# Fitting a minibinder to a DjlA N-terminal domain

A tryptophan sits in a loop among the helices of this binding site, offering a broad aromatic ring and a nitrogen that can donate a hydrogen bond. It belongs to our target, a co-chaperone DjlA N-terminal domain-containing protein from Alphaproteobacteria.

The target sequence: MFTSFKNIFKNTNVKVESPNDEYKVACTALLCEAASMDGVFDENEKKLILVLIQKQFNVDASEANKIYNEGKNLAENSSQLYGFTRIIKESWEIEKRITLLEMLWELAYVDGELDAAEDMLIRRIAGLIHVEDRDRIEAKQKVLNKINN

The starting minibinder, 93 residues long: SLPEELKRRFLEAFEEVAKANKKEDGKSIEEGNEGRTADLTVLLAIAMIVKIMTMRKLERNKQRGNEQKQIAVARVGISIQERLMGMVQELAQ

In silico complex, binder last:
């Protein structure tokens, strides 16, 4: 039965020195993946992630940069990221995961215009949080019905 | 301004997630808290995505000169960050 972060890291070249470092690297990998999902990952987004690492993990800039590099490398290995997100499926009720998607759809439609990048981003997030296509499509329809009424 | 208010509320949400993570980080070393840590990580990733989408839509509507859409985008972005904060607070209890 797979439930450990350690199993996620054993199949990568990511070097993690402690259990606390494994958590920080995994969180950073998810943030890097989220930041790059619109096809653009620039220096402003990198700076934001570095600030988040420093604040959230209470580490200095040198350690934050190390964690960032390890997390980015993990994120670029998409097969390992899928293993990490399986933990999310085991932890969250399906209704909570669907609610998160509804929030993203609300934002996507707020200015009356959904572009292909925004649609693809939400579909990719649904896959990463293990929401099936049927539930994703129903969530989108629910939001559209609320906006159009 | 709404862009400045959006940034402030966005930072408040991230600070609350970071505080919740910091507490659980100390407790999760004791064992059995990987699920709660993963939940907080998901909320942080969603908050990051909401920020990215909101800022992208704000910039697009600013370049088009559509002030009403800029206000609507900022308002929804803030509302989502507030709902994410509520979920963080629920997990922190």
């Amino acid at each position: 039965m797979f439930t450990s972060f350690k199993n996620i890291f054993k199949n990568t070249n990511v070097k993690v020195e402690s259990p606390n470092d494994e958590y920080k690297v995994a969180c950073t990998a998810l943030l890097c993946e989220a930041a790059s999902m619109d096809g653009v990952f620039d220096e402003n987004e990198k700076k934001l992630i570095l600030v988040l690492i420093q604040k959230q993990f209470n580490v200095d800039a040198s350690e934050a940069n190390k964690i960032y590099n390890e997390g980015k490398n993990l994120a670029e290995n998409s097969s390992q990221l899928y293993g990490f997100t399986r933990i999310i499926k085991e932890s969250w009720e399906i209704e909570k995961r669907i609610t998160l998607l509804e929030m993203l759809w609300e934002l996507a439609y707020v200015d009356g215009e959904l572009d292909a990048a925004e649609d693809m981003l939400i579909r990719r997030i649904a896959g990463l949080i293990h929401v099936e296509d049927r539930d994703r499509i129903e969530a989108k329809q629910k939001v559209l019905n609320k906006i159009n009424n | 301004s709404l862009p400045e208010e959006l940034k402030r509320r966005f930072l408040e949400a991230f600070e609350e997630v970071a505080k919740a993570n910091k507490k659980e980080d100390g407790k999760s070393i004791e064992e059995g808290n990987e699920g709660r840590t993963a939940d907080l990580t998901v909320l942080l990733a969603i908050a990051m995505i909401v920020k990215i989408m909101t800022m992208r839509k704000l910039e697009r509507n600013k370049q088009r000169g559509n002030e009403q859409k800029q206000i609507a985008v900022a308002r929804v972005g803030i509302s989502i960050q507030e709902r994410l904060m509520g979920m963080v607070q629920e997990l922190a209890q």

The binder's second helix runs past that tryptophan, Trp92, and across a hydrophobic surface to the target's acidic patch of Asp111, Glu113, Asp115 and Glu118. Its first helix meets target Leu52 and Lys55, while its third lies along target Met103, Leu107 and Val110.

All structures and binding outcomes here are computed rather than measured. Each mutant is compared with the parent, the best design up to that point.

## Around Trp92 and the acidic patch

The K69A/R83Y mutant, set against the starting design, is predicted to be an equivalent binder. On the binder's third helix, Ala69 gives up the lysine's hydrogen bond to the backbone of target Asp111. Tyr83 loses the arginine's salt bridge to target Glu106 but keeps Met103, reaches Thr99 and Leu100, and hydrogen-bonds to the backbone of Lys96. Gains and losses may cancel, and the parent stays as it is.

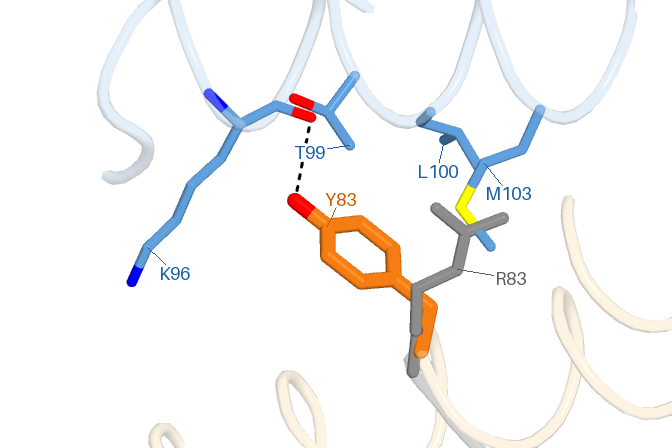
R83Y beside target Lys96, Thr99, Leu100 and Met103, with the old side chain in gray, the new one in orange and target residues in blue. Throughout, dashed lines are the polar contacts of just the one model drawn; the description keeps to bonds found in a majority of the models.

Following V42F/R64S, the complex shows improved predicted binding. Val42, on the binder's second helix, touches only target Ile88, whereas phenylalanine also reaches Trp92, Leu100 and Ile129. Farther along that helix, Ser64 drops the arginine's salt bridge to target Glu113 and finds no lasting partner. A large ring filling hydrophobic space is the likelier explanation, although neither replacement is tested alone. Both carry forward.

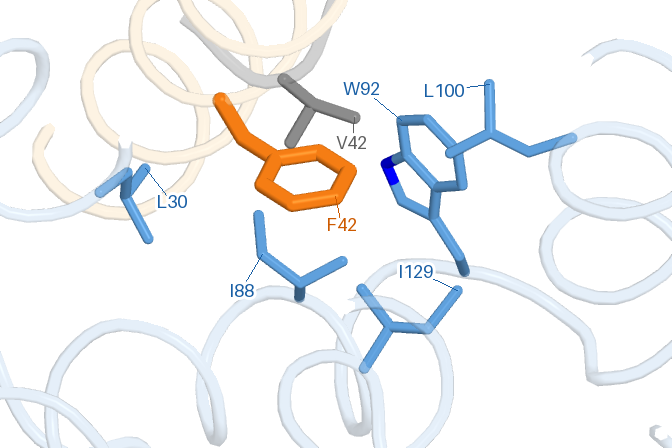
V42F among target Leu30, Ile88, Trp92, Leu100 and Ile129.

For K57L, the computed verdict on binding is neutral. Lys57, on the binder's second helix, forms salt bridges with target Asp111 and Glu118 and a hydrogen bond to the backbone of Ala108. Leucine can do none of this and simply rests against target Leu107 and Glu118. Those polar bonds may be worth little once the cost of stripping water from the charges is paid. The parent keeps lysine.

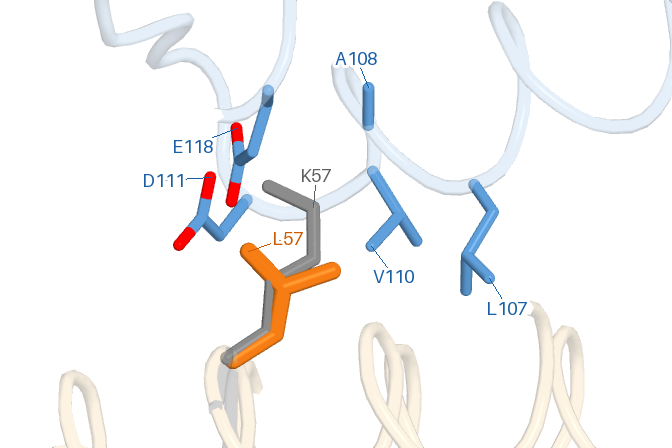
K57L with target Leu107, Ala108, Asp111 and Glu118.

Compared with the parent, the A38M/F42N mutant is predicted to be a far weaker binder. Binder Ala38 sits against target Phe84 and Ile87, but the longer methionine meets Met1 and Ser91 instead. Binder Asn42 hydrogen-bonds to target Ser91 and touches Ile87 and Trp92, losing the ring's contacts with Ile88, Leu100 and Ile129. The binder also shifts on the target. Lost hydrophobic packing, crowding at position 38, or both could be responsible, and neither replacement is kept.

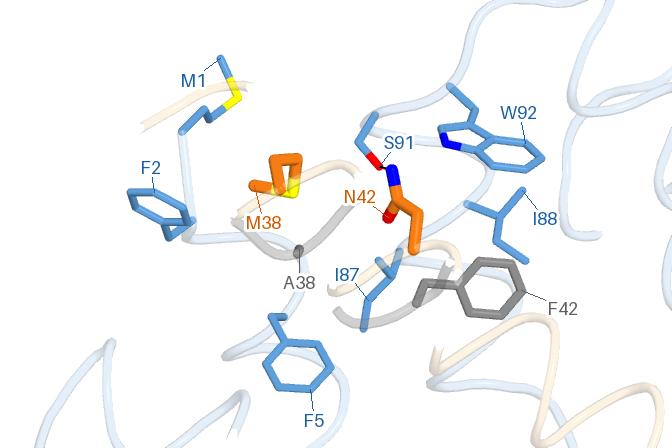
A38M/F42N with target Met1, Ile87, Ile88, Ser91 and Trp92.

After D39I, modelled binding improves. Asp39, on the binder's second helix, hydrogen-bonds to target Trp92. Isoleucine gives up that bond and lies against both Trp92 and Ser91, which suggests that nonpolar contact suits this spot better than a partly buried charge. Elsewhere, binder Glu90 gains a salt bridge to target Lys96, while binder Met87 loses touch with the tryptophan. This mutant becomes the parent.

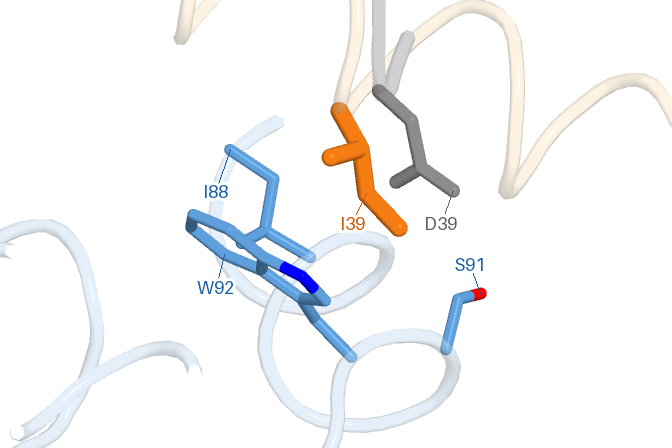
D39I next to target Ile88, Ser91 and Trp92.

## The flanks: Gln56, Phe5 and the Leu107 helix

Looking at A18I/T54V, the predicted effect on binding is neutral. Ala18, on the binder's first helix, has no stable target contact, and isoleucine only grazes target Gln56. On the second helix, Val54 settles against target Leu107, which threonine merely brushes. The added nonpolar contact seems too modest to matter, and the parent is unchanged.

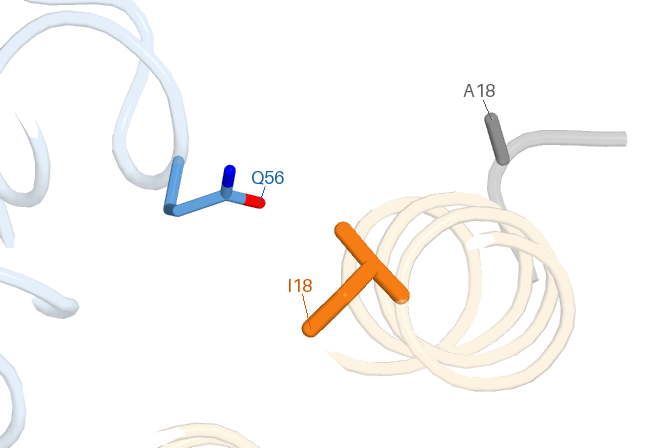
A18I near target Gln56.

The K57R mutant is expected to bind about as well as the parent. Arginine preserves the lysine's salt bridges to target Asp111 and Glu118 and its backbone hydrogen bond to Ala108, then adds bonds to the backbones of Leu107 and Glu113. Nearby, binder Arg60 loses its salt bridge to target Asp115. A richer polar network at position 57 brings no evident net gain, so lysine stays.

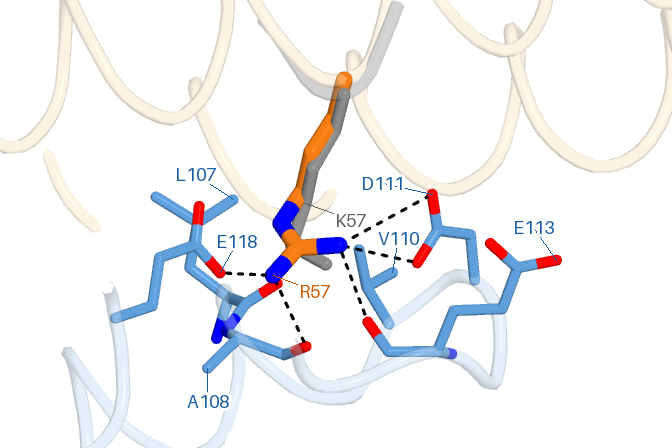
K57R with target Leu107, Ala108, Asp111, Glu113 and Glu118.

With N33Y, the complex shows unchanged predicted binding. Asn33 lies in the loop before the binder's second helix and makes no persistent contact with the target. Tyrosine only skims target Phe5, probably burying too little of its ring to help, and it is not retained.

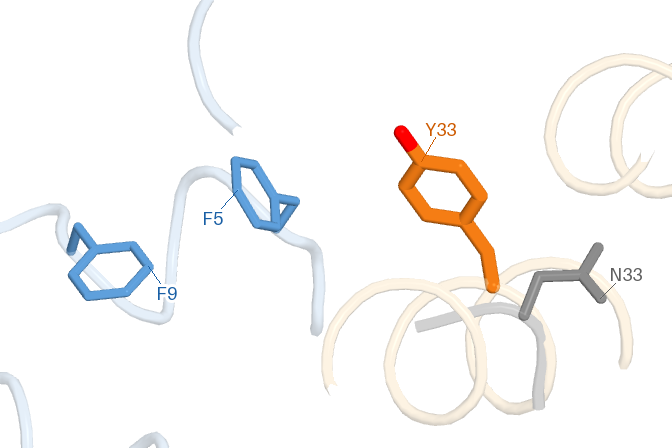
N33Y near target Phe5 and Phe9.

The computed verdict on V76F is also neutral. On the binder's third helix, valine and phenylalanine touch the same target residues: Glu106, Leu107 and Val110. Unlike the ring at binder position 42, this one finds no new partners, which may be why the extra bulk earns nothing. Valine remains.

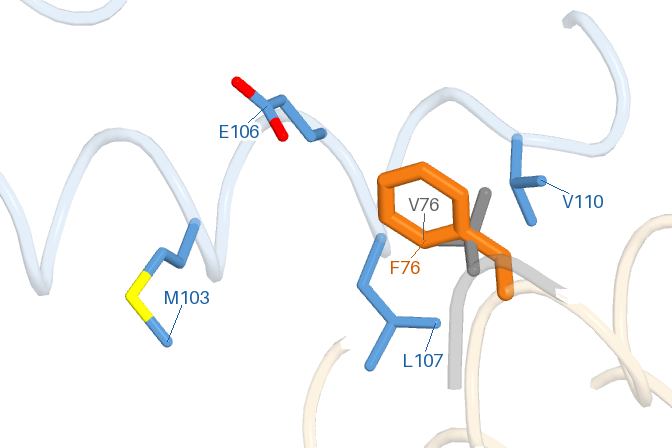
V76F against target Glu106, Leu107 and Val110.

## Tyr23 and the hydrophobic center

The D25I mutant, set against the parent, is predicted to be a stronger binder. Asp25, on the binder's first helix, has no regular partner on the target, while isoleucine rests on Tyr23. An aromatic ring is a natural surface for a branched hydrocarbon, and this contact plausibly helps anchor the helix.

Other contacts on that helix rearrange and may contribute. Binder Phe14 moves from target Tyr23 to Leu52 and Gln56, binder Glu15 forms a salt bridge with target Lys55, and binder Lys7 lets go of target Lys55 and Gln56. D25I joins the parent.

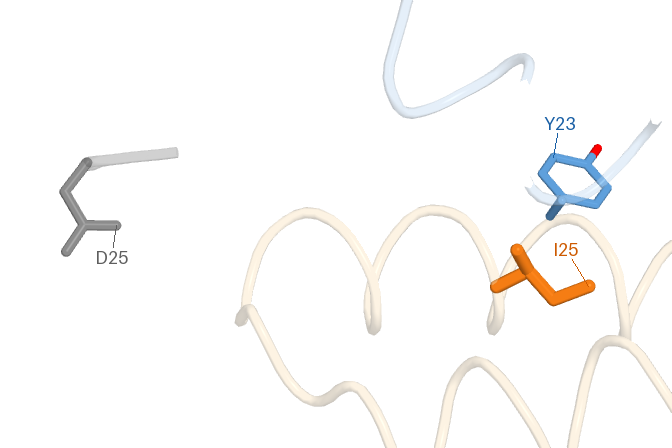
D25I beside target Tyr23.

Following A45V/V50W, the complex shows impaired predicted binding. Both positions lie on the binder's second helix. Ala45 touches target Leu30, and valine adds Cys27 and Leu31. Val50 only brushes target Leu104 and Leu107, whereas tryptophan presses on both, plus Leu100 and Met103. Yet binder Phe14, Thr41 and Phe42 lose contact with target Leu52, Tyr23 and Leu30, respectively. The added bulk may disturb the surrounding fit, though the pair cannot tell us which replacement is responsible. Both are dropped.

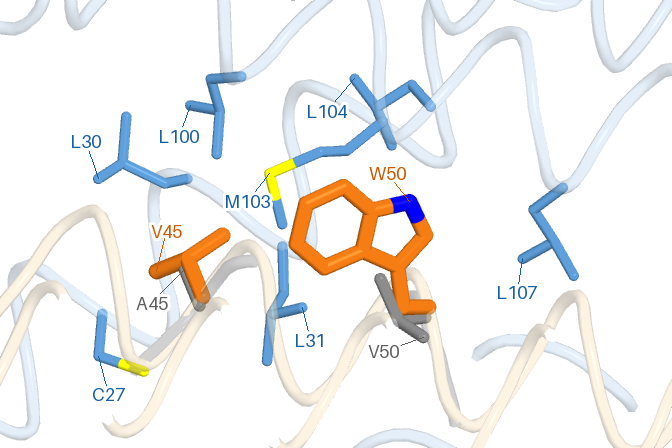
A45V/V50W with target Cys27, Leu30, Leu31, Leu100, Met103, Leu104 and Leu107.

For M48R, the modelled verdict on binding is unfavorable. Met48, midway along the binder's second helix, nestles among target Cys27, Leu31, Leu52 and Gln56. Arginine keeps only Leu31, and the first helix loses contacts through binder Phe14 and Glu15. A charged group probably fits poorly in this largely nonpolar space, so the parent keeps methionine.

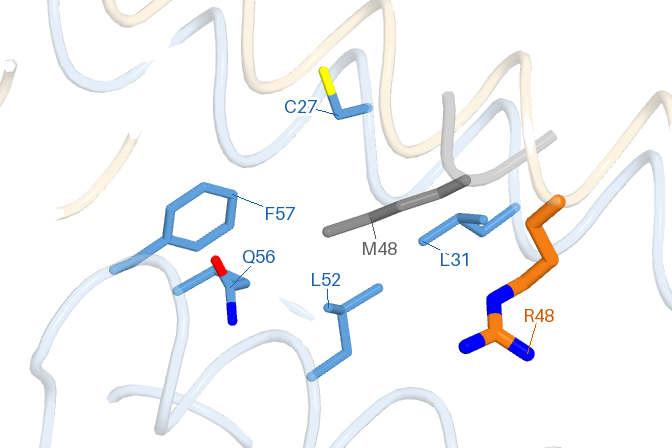
M48R among target Cys27, Leu31, Leu52, Gln56 and Phe57.

The T41I mutant is predicted to match the parent in binding. At this position on the binder's second helix, threonine and isoleucine both contact target Tyr23, Ala26, Cys27 and Phe84. Both branch at the beta carbon, so shape may count for more than polarity here. Threonine stays.

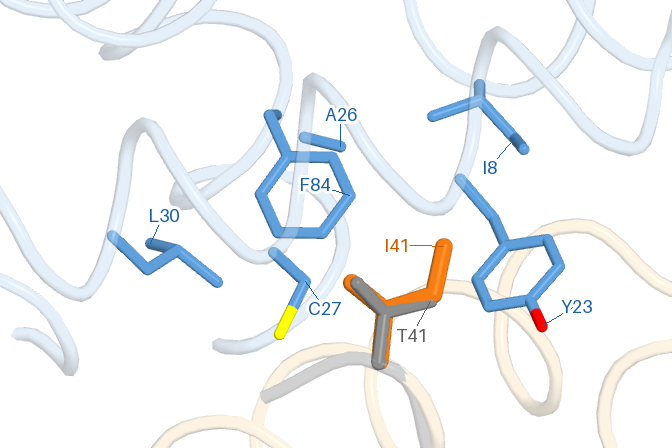
T41I with target Tyr23, Ala26, Cys27 and Phe84.

After V50L, computed binding is essentially unchanged. Leucine makes fuller contact with target Leu104 and Leu107 than valine does, but binder Phe42 loses target Ile125 and binder Ile49 loses target Leu121. The position appears to accept a moderately larger side chain without rewarding it, and the replacement is not carried forward.

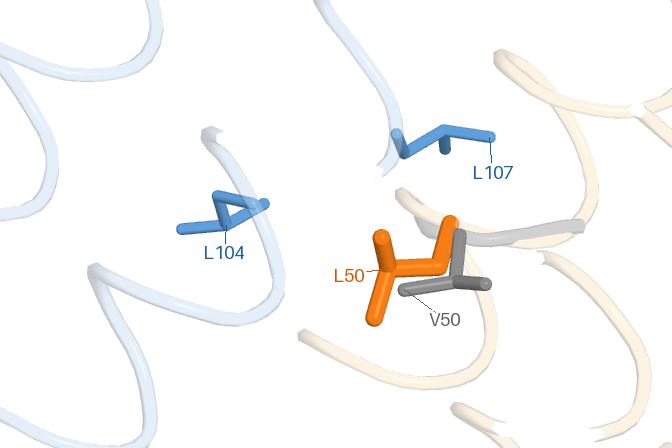
V50L beside target Leu104 and Leu107.

## The Asp111 to Asp115 loop

Looking at R60H/K69Q, the predicted verdict is neutral. On the binder's second helix, His60 loses the arginine's salt bridge to target Asp115 and gains nothing steady in return. On the third, Gln69 still touches target Asp111 but lacks the lysine's hydrogen bond to its backbone. Both bonds seem dispensable, perhaps because water substitutes readily. The parent stands.

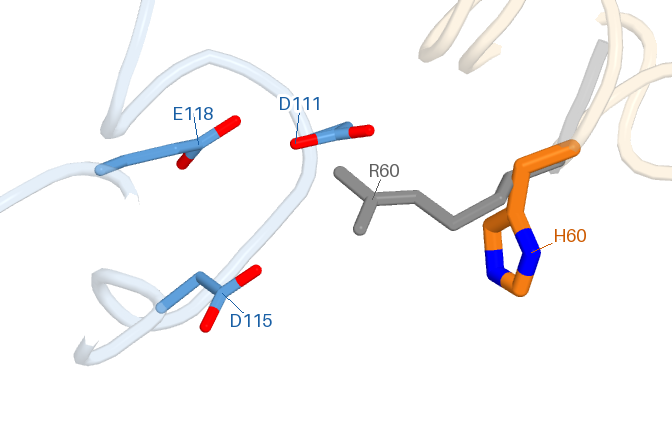
R60H near target Asp111, Asp115 and Glu118.

Set against the parent, the K57W/R60K mutant is expected to be an equivalent binder. Binder Trp57 only grazes target Asp111, giving up the lysine's salt bridges, backbone hydrogen bond and packing. Binder Lys60 stays positive but does not hold the arginine's bridge to target Asp115. The contacts alone do not explain why so much can go at no apparent cost. Neither replacement is kept.

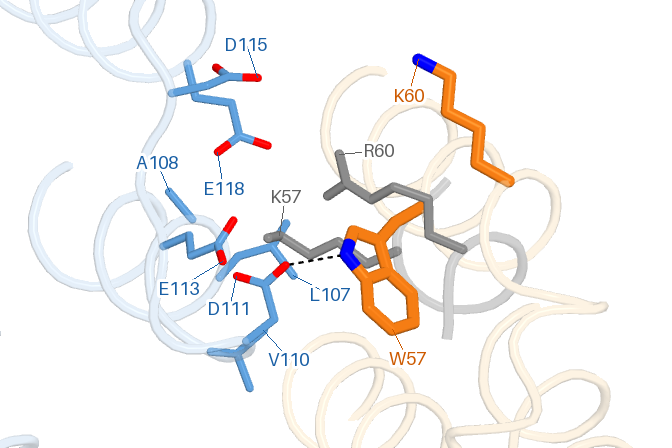
K57W/R60K with target Leu107, Ala108, Asp111, Asp115 and Glu118.

## The whole interface

The best design carries D25I/D39I/V42F/R64S. It is predicted to bind far better than the starting design, and its interface is modelled with confidence.

Its sequence: SLPEELKRRFLEAFEEVAKANKKEIGKSIEEGNEGRTAILTFLLAIAMIVKIMTMRKLERNKQSGNEQKQIAVARVGISIQERLMGMVQELAQ

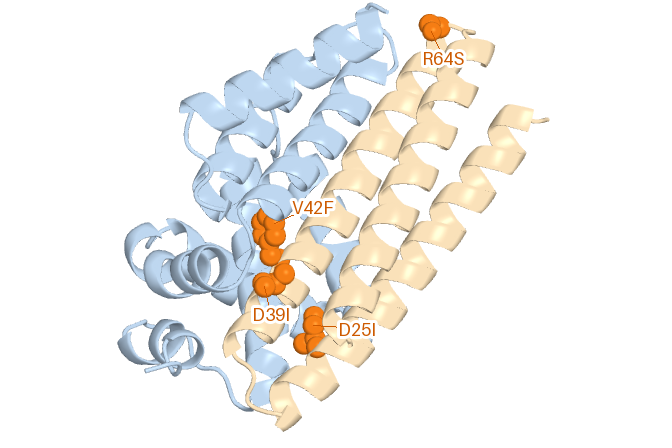
The final complex, with the target in pale blue, the binder in pale orange and the D25I/D39I/V42F/R64S side chains as orange spheres.

The predictions favor a binder that covers this target's hydrophobic surface with well-fitted nonpolar side chains. On the binder's second helix, that means isoleucine at 39 against target Trp92, methionine at 48 between target Leu31 and Leu52, and probably a large aromatic residue at 42, reaching target Ile88, Leu100 and Ile129. On the first helix, they favor isoleucine at 25 against target Tyr23. Binder Ile46, Ile49, Met53 and Ile80 extend the hydrophobic face, though no mutant tests them.

Binder positions 57, 60 and 69, facing the target's acidic patch, tolerate quite different side chains with little predicted effect. Extra bulk at binder positions 18, 33 and 76 likewise brings no clear benefit.

The predictions argue against aspartate at binder position 39 and arginine at 48, against enlarging Ala38 while making position 42 small and polar, and against combining valine at 45 with tryptophan at 50. Added hydrophobic surface appears to pay where it reaches a new partner and still suits the packing around it.